Scientist: How does a nanobody grip a helical surface where greasy leucines sit among glutamines, an asparagine and charged side chains? That is the problem posed by the DUF465 domain-containing protein from Ferrimonas balearica.

The target sequence is MLGEPHDLPHEFPRLANQIDQRTEIDPLFAELSEQYHQIDDEIRRLELAGSPISDQHLQGMKLNRLRLKDQLYDLLTR

The starting nanobody is QVQLQESGGGLVQAGGSLRLSCAASGNFHVFYYIGWYRQAPGKEREFVAAINIFGRKAYADSVKGRFTISRDNAKNTVYLQMNSLKPEDTAVYYCASIILGYWGQGTQVTVSS

Colleague: It has to cover the hydrophobic patches while leaving their polar neighbors with water or a hydrogen-bond partner. Every structure and binding effect here is computed rather than measured. Numbering runs sequentially along each chain, without an antibody scheme. All mutations are in the binder, and each variant is compared with the best design so far, the reference.

Scientist: Is K57→A with L100→W a gain-of-affinity combination?

Colleague: Yes, predicted affinity improves, and this becomes the reference. In CDR3, W100 keeps the leucine's contacts with target L63 and R67, and adds packing and a hydrogen bond to target N64. An indole offers both a broad face and an NH donor. Position 57 in CDR2 has no stable contact either way, so tryptophan is the likelier contributor, though neither mutation is isolated.

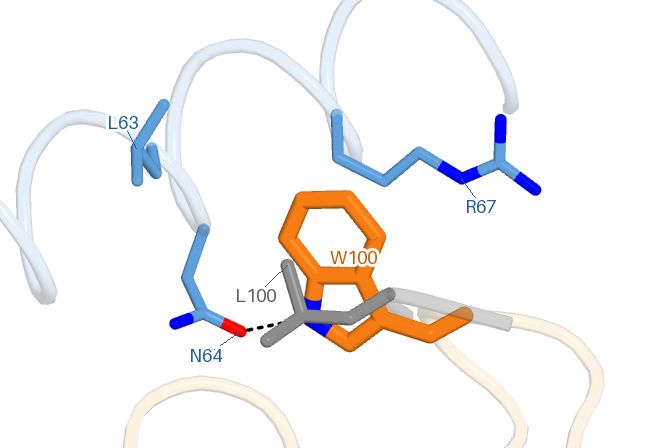
L100→W beside target L63, N64 and R67, with the old side chain gray, the new one orange and target residues blue. Here and below, any dashes link polar atoms that lie close in one sampled model; a bond that most other predictions lack is treated as absent in the text.

Scientist: Do F28→V, Y33→E, R56→Q and I98→V strengthen the hold on the target?

Colleague: No, predicted binding gets much weaker, with no reliable docking arrangement. Y33 in CDR1 hydrogen-bonds to target E31, so a glutamate there could replace attraction with repulsion. The other three mutations also shorten contacting side chains, leaving the cause open.

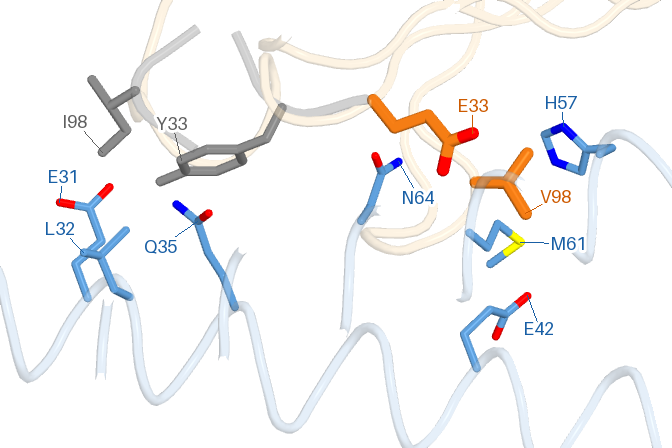
Y33→E and I98→V, with target residues including E31, L32 and Q35.

Scientist: What would you expect I99→F to do to binding?

Colleague: Probably weaken it. I99 in CDR3 lies against target R67 and L68, while its backbone hydrogen-bonds to target R67 and Q71. The variant cannot be placed with confidence, but a rigid ring may fit poorly where the backbone comes so close.

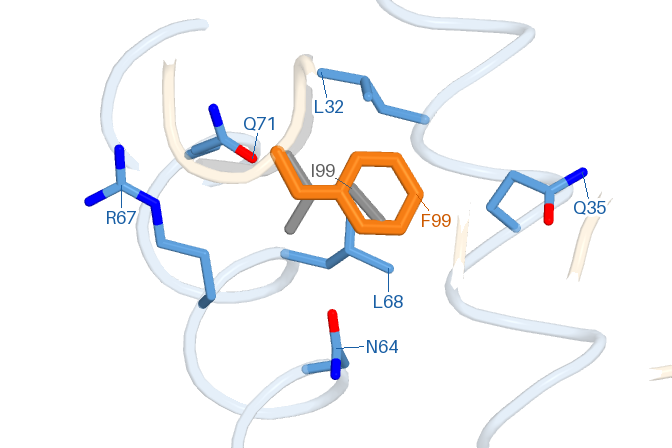
I99→F among target residues including R67, L68 and Q71.

Scientist: Should a variant with F28→I, Y33→L, R56→S and W100→Y bind worse than the reference?

Colleague: Yes, far worse in the prediction, and its position is uncertain. Tyrosine may not reproduce W100's fit against target N64, and leucine cannot make Y33's hydrogen bond to target E31. With four mutations, neither explanation is established.

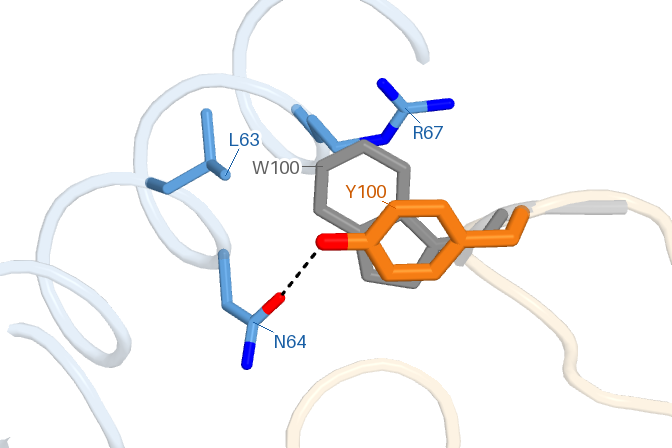
W100→Y beside target L63, N64 and R67.

Scientist: Does the F54→Y variant lose affinity?

Colleague: Yes, a great deal of predicted affinity is lost. F54 in CDR2 rests against target E42 and M61. The added hydroxyl might crowd that spot or shed water without finding a partner, although there is no dependable model of the complex to show which.

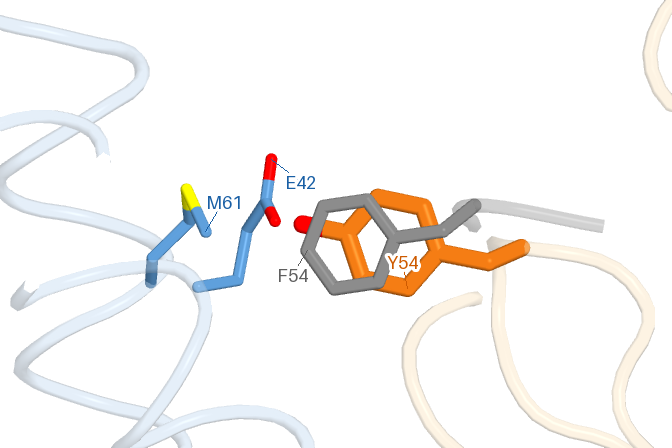
F54→Y near target E42 and M61.

Scientist: Do Y32→R, Y33→L, N52→D and I99→M add up to an affinity gain?

Colleague: No, they sharply reduce predicted affinity, and no convincing complex emerges. They put charges where Y32 meets target G60 and N64 and where N52 hydrogen-bonds to target Q38, while also changing two other contacting residues. Any of these could matter.

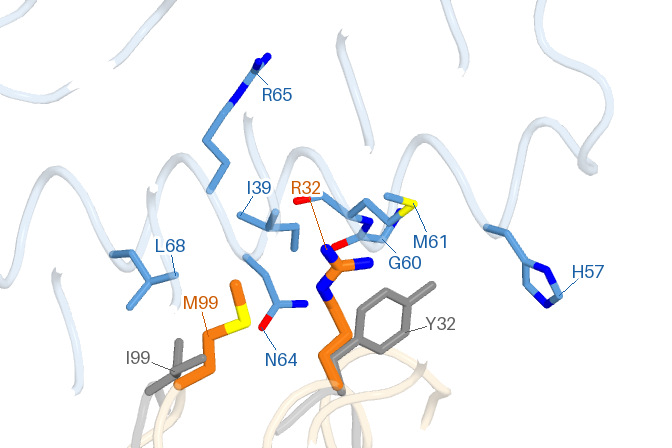
I99→M and Y32→R laid onto the reference's pose, with target residues including G60, N64 and L68.

Scientist: Does I98→Q tighten the grip?

Colleague: No, modelled binding gets weaker. I98 in CDR3 sits against target E31 and L32, with a backbone hydrogen bond to target Q71, whereas glutamine only grazes Q71. Binder Y37 and F47 also lose hold of target E31, despite new CDR2 contacts. A polar side chain seems a poor substitute in this arrangement.

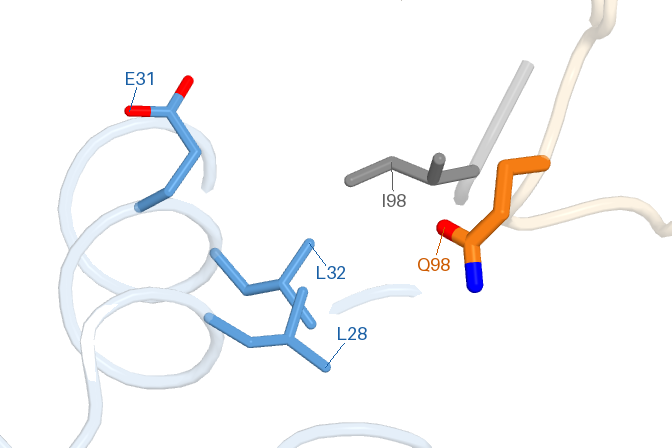
I98→Q near target L28, E31 and L32.

Scientist: What do you expect from R56→N with W100→L?

Colleague: Probably much weaker binding, with no trustworthy placement. Leucine gives up the indole that hydrogen-bonds to target N64, and asparagine lacks R56's long reach toward target Q38. The starting design docks with L100, so that reversal alone may not explain the loss.

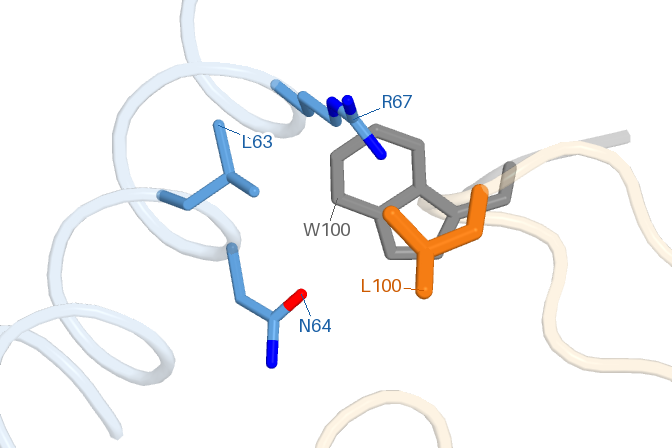
W100→L beside target L63, N64 and R67.

Scientist: Should Y33→L with N52→T bind worse than the reference?

Colleague: Yes, it is predicted to be far worse, and the docking is unresolved. Y33 hydrogen-bonds to target E31 and N52 to target Q38. Leucine cannot make the first bond and threonine may be too short for the second, but their effects cannot be separated.

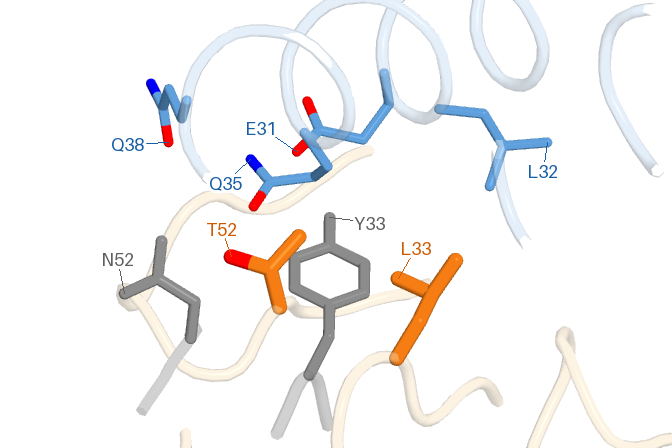
Y33→L and N52→T near target E31, L32, Q35 and Q38.

Scientist: Does Y32→L alone cost affinity?

Colleague: Yes, the computed loss is large. Y32 in CDR1 covers target G60 and N64, and glycine leaves a shallow surface that a flat ring can lie across. Leucine may cover it poorly, though the variant's own placement is too uncertain to confirm that.

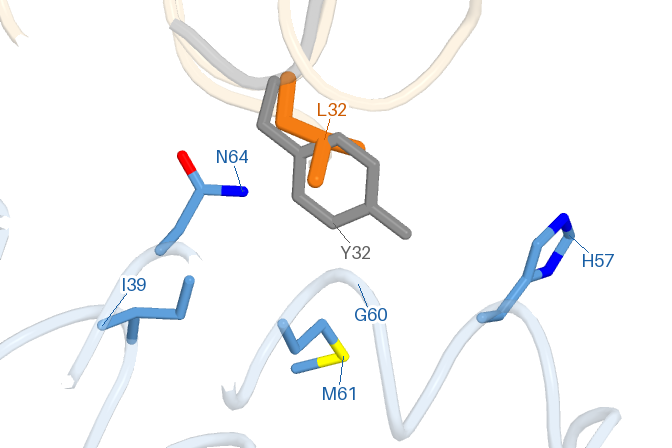
Y32→L laid onto the reference's pose, with target residues including I39, G60 and N64.

Scientist: Is G101→K a gain-of-affinity mutation?

Colleague: Yes, predicted affinity improves, and K101 joins the reference. The glycine in CDR3 has no stable contact, while lysine lands near target R67, which should repel it. Binder H29 gains contact with target L63, and F47 loses contact with target E31. These contacts do not clearly explain the gain.

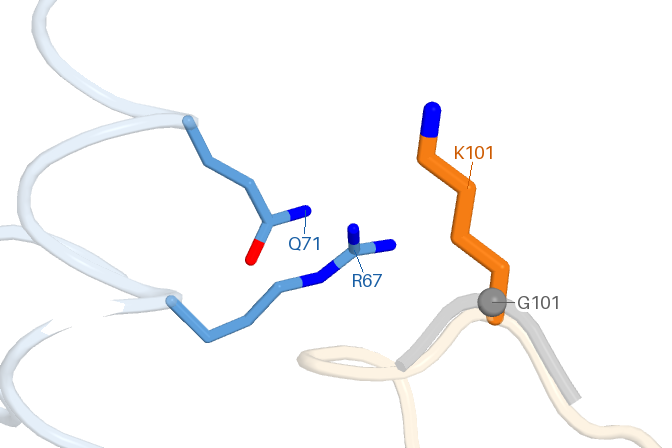
G101→K near target R67 and Q71.

Scientist: Do H29→D and R56→S strengthen the hold?

Colleague: No, predicted binding is much weaker, without a reliable bound arrangement. Serine removes a positive charge near target R45, which might help, but also removes R56's packing on target Q38. Aspartate replaces the CDR1 histidine ring that lies against target G60 and L63.

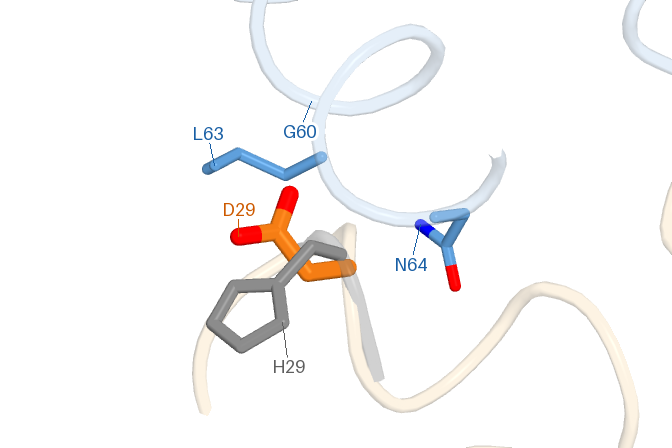
H29→D beside target G60, L63 and N64.

Scientist: What would F28→T, V30→E, Y32→W and Y33→L do together?

Colleague: Probably weaken binding. T28 loses the phenylalanine's contact with target H57, and position 30 stays out of contact. W32 keeps target I39 and trades target N64 for a hydrogen bond to target Q35. L33 retains Q35 but loses target E31, which binder R56 now meets in a salt bridge. The new polar contacts apparently do not repay the losses.

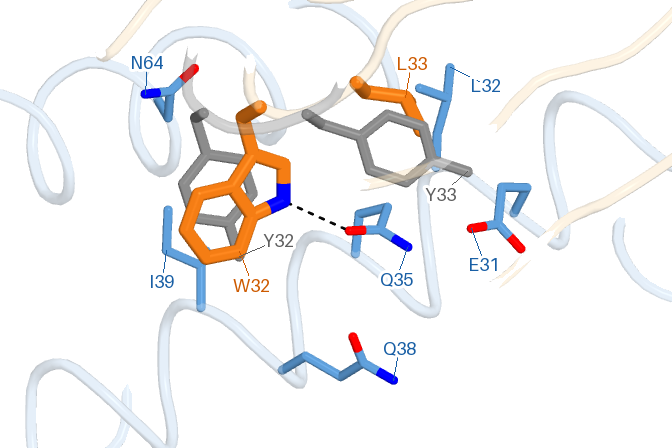
Y32→W and Y33→L, with target residues including E31, Q35, I39 and N64.

Scientist: Should H29→D by itself bind worse than the reference?

Colleague: Yes, far worse by prediction, again with uncertain docking. H29 packs against target G60 and L63 and makes a backbone hydrogen bond to target N64. Aspartate could keep that bond, but with these neighboring residues a small, charged side chain seems unable to replace the ring.

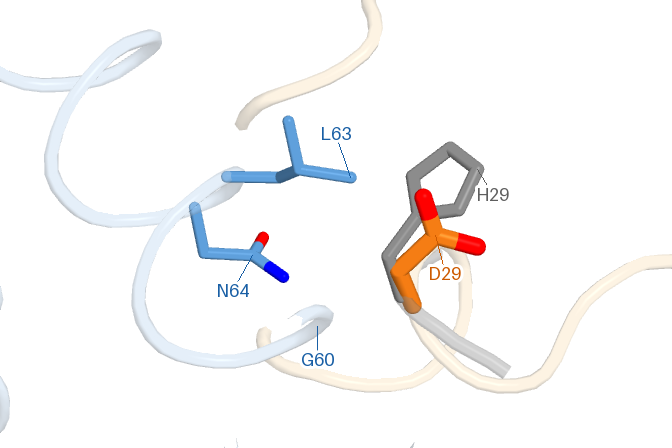
H29→D near target G60, L63 and N64.

Scientist: Does a variant with H29→D, Y33→L, R56→S and A58→G lose affinity?

Colleague: No, it gains predicted affinity, and all four mutations enter the reference. D29 keeps target G60 and the backbone bond to target N64. L33 rests on target Q35, S56 hydrogen-bonds to target Q38, and G58 brushes target E31. Framework F47 now covers target P27 and L28, and Y37 also reaches L28. Meanwhile Y33's and Y37's hydrogen bonds to E31 disappear, as does I98's packing.

Since H29→D with R56→S fares so badly, adding Y33→L, A58→G or both changes the result. Smaller side chains may let the framework settle onto the target's hydrophobic patch.

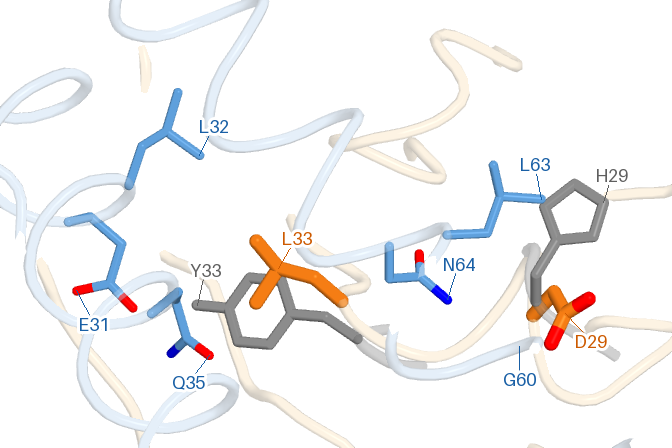
H29→D and Y33→L, with target residues including E31, Q35, G60 and N64.

Scientist: Is F31→L a gain-of-affinity mutation?

Colleague: Yes, computed affinity improves, and L31 is carried forward. Neither side chain at this CDR1 position makes a lasting target contact. Binder Y32 even loses target N64, and I99 loses its backbone bond to target R67. An effect on loop shape is possible, but the contacts do not explain the result.

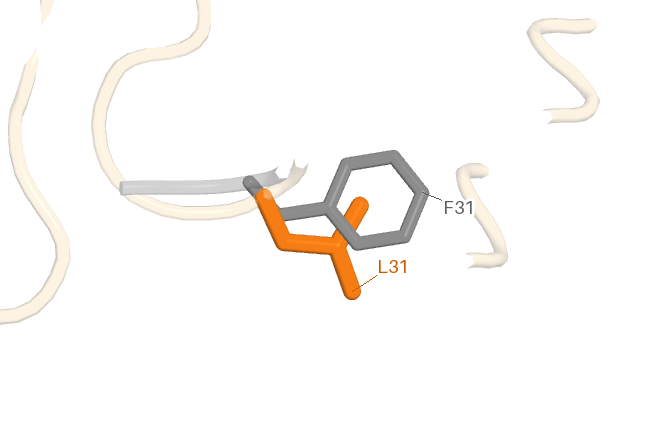
F31→L, with no target residue close enough to be drawn.

Scientist: Do A57→G and G58→N strengthen binding?

Colleague: No, modelled binding gets much weaker. Both CDR2 positions only skim target E31 in the reference; afterward N58 still does, and G57 does not. That hardly accounts for so large a drop. Moving the glycine may alter the backbone shapes available.

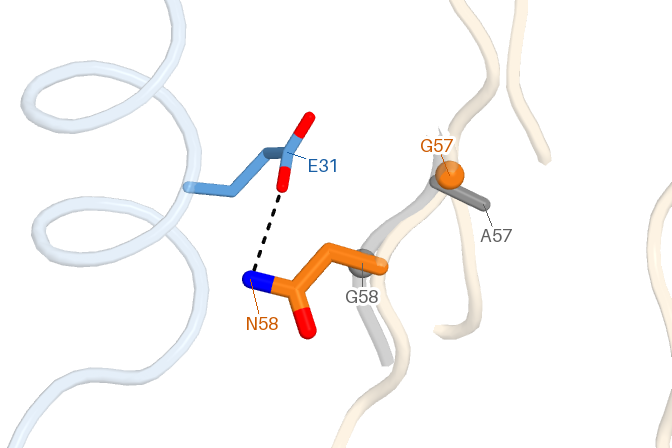
G58→N and A57→G near target E31.

Scientist: What do you expect from F28→I, A57→P, G58→S and K101→G?

Colleague: Probably a large loss of binding. I28 loses the ring's contacts with target H57, G60 and M61, and G101 loses the lysine's contact with target Q71. S58 gains a hydrogen bond to target E31, but P57 makes no contact, binder A50 leaves E31, and F47 leaves target P27 and L28. Lost packing at both ends of the site is a plausible cause, with no single mutation isolated.

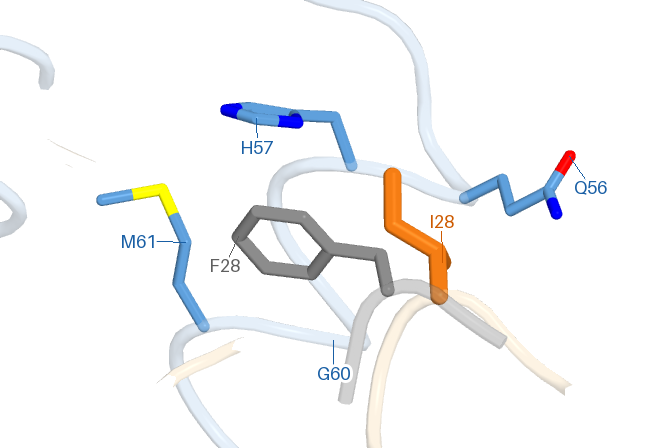
F28→I near target Q56, H57, G60 and M61.

Scientist: Which design is best overall?

Colleague: The one carrying H29→D, F31→L, Y33→L, R56→S, K57→A, A58→G, L100→W and G101→K. It is predicted to bind far better than the start, with moderate confidence in its interface.

Its sequence is QVQLQESGGGLVQAGGSLRLSCAASGNFDVLYLIGWYRQAPGKEREFVAAINIFGSAGYADSVKGRFTISRDNAKNTVYLQMNSLKPEDTAVYYCASIIWKYWGQGTQVTVSS

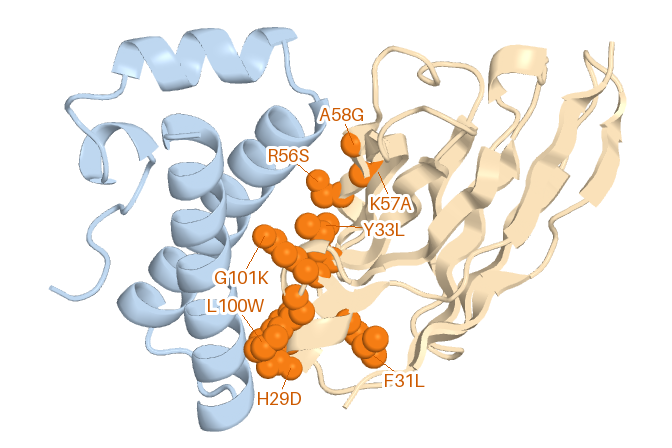
The whole final complex, with the target pale blue, the binder pale orange and side chains that differ from the start as orange spheres.

Scientist: So what does this target want from a binder?

Colleague: The predictions favor hydrophobic coverage with a few well-placed hydrogen bonds. In CDR3, that means branched I99 against target L68, its backbone bonded to target Q71, and W100 spanning target L63 and R67 while hydrogen-bonding to target N64. K101 lies against target Q71.

Aromatic rings carry much of the rest: F28 on target H57, G60 and M61, Y32 on target I39, and framework F47 on target P27 and L28. Small, neutral polar residues suit the target's glutamines, with N52 bonding to Q35 and Q38 and S56 to Q38.

The predictions disfavor phenylalanine at binder position 99, leucine at 32, tyrosine at 54 and glutamine at 98, each in the background where it is tried. D29, L33, S56 and G58 are favored as a set, and D29 alone is strongly disfavored, so they are best kept together.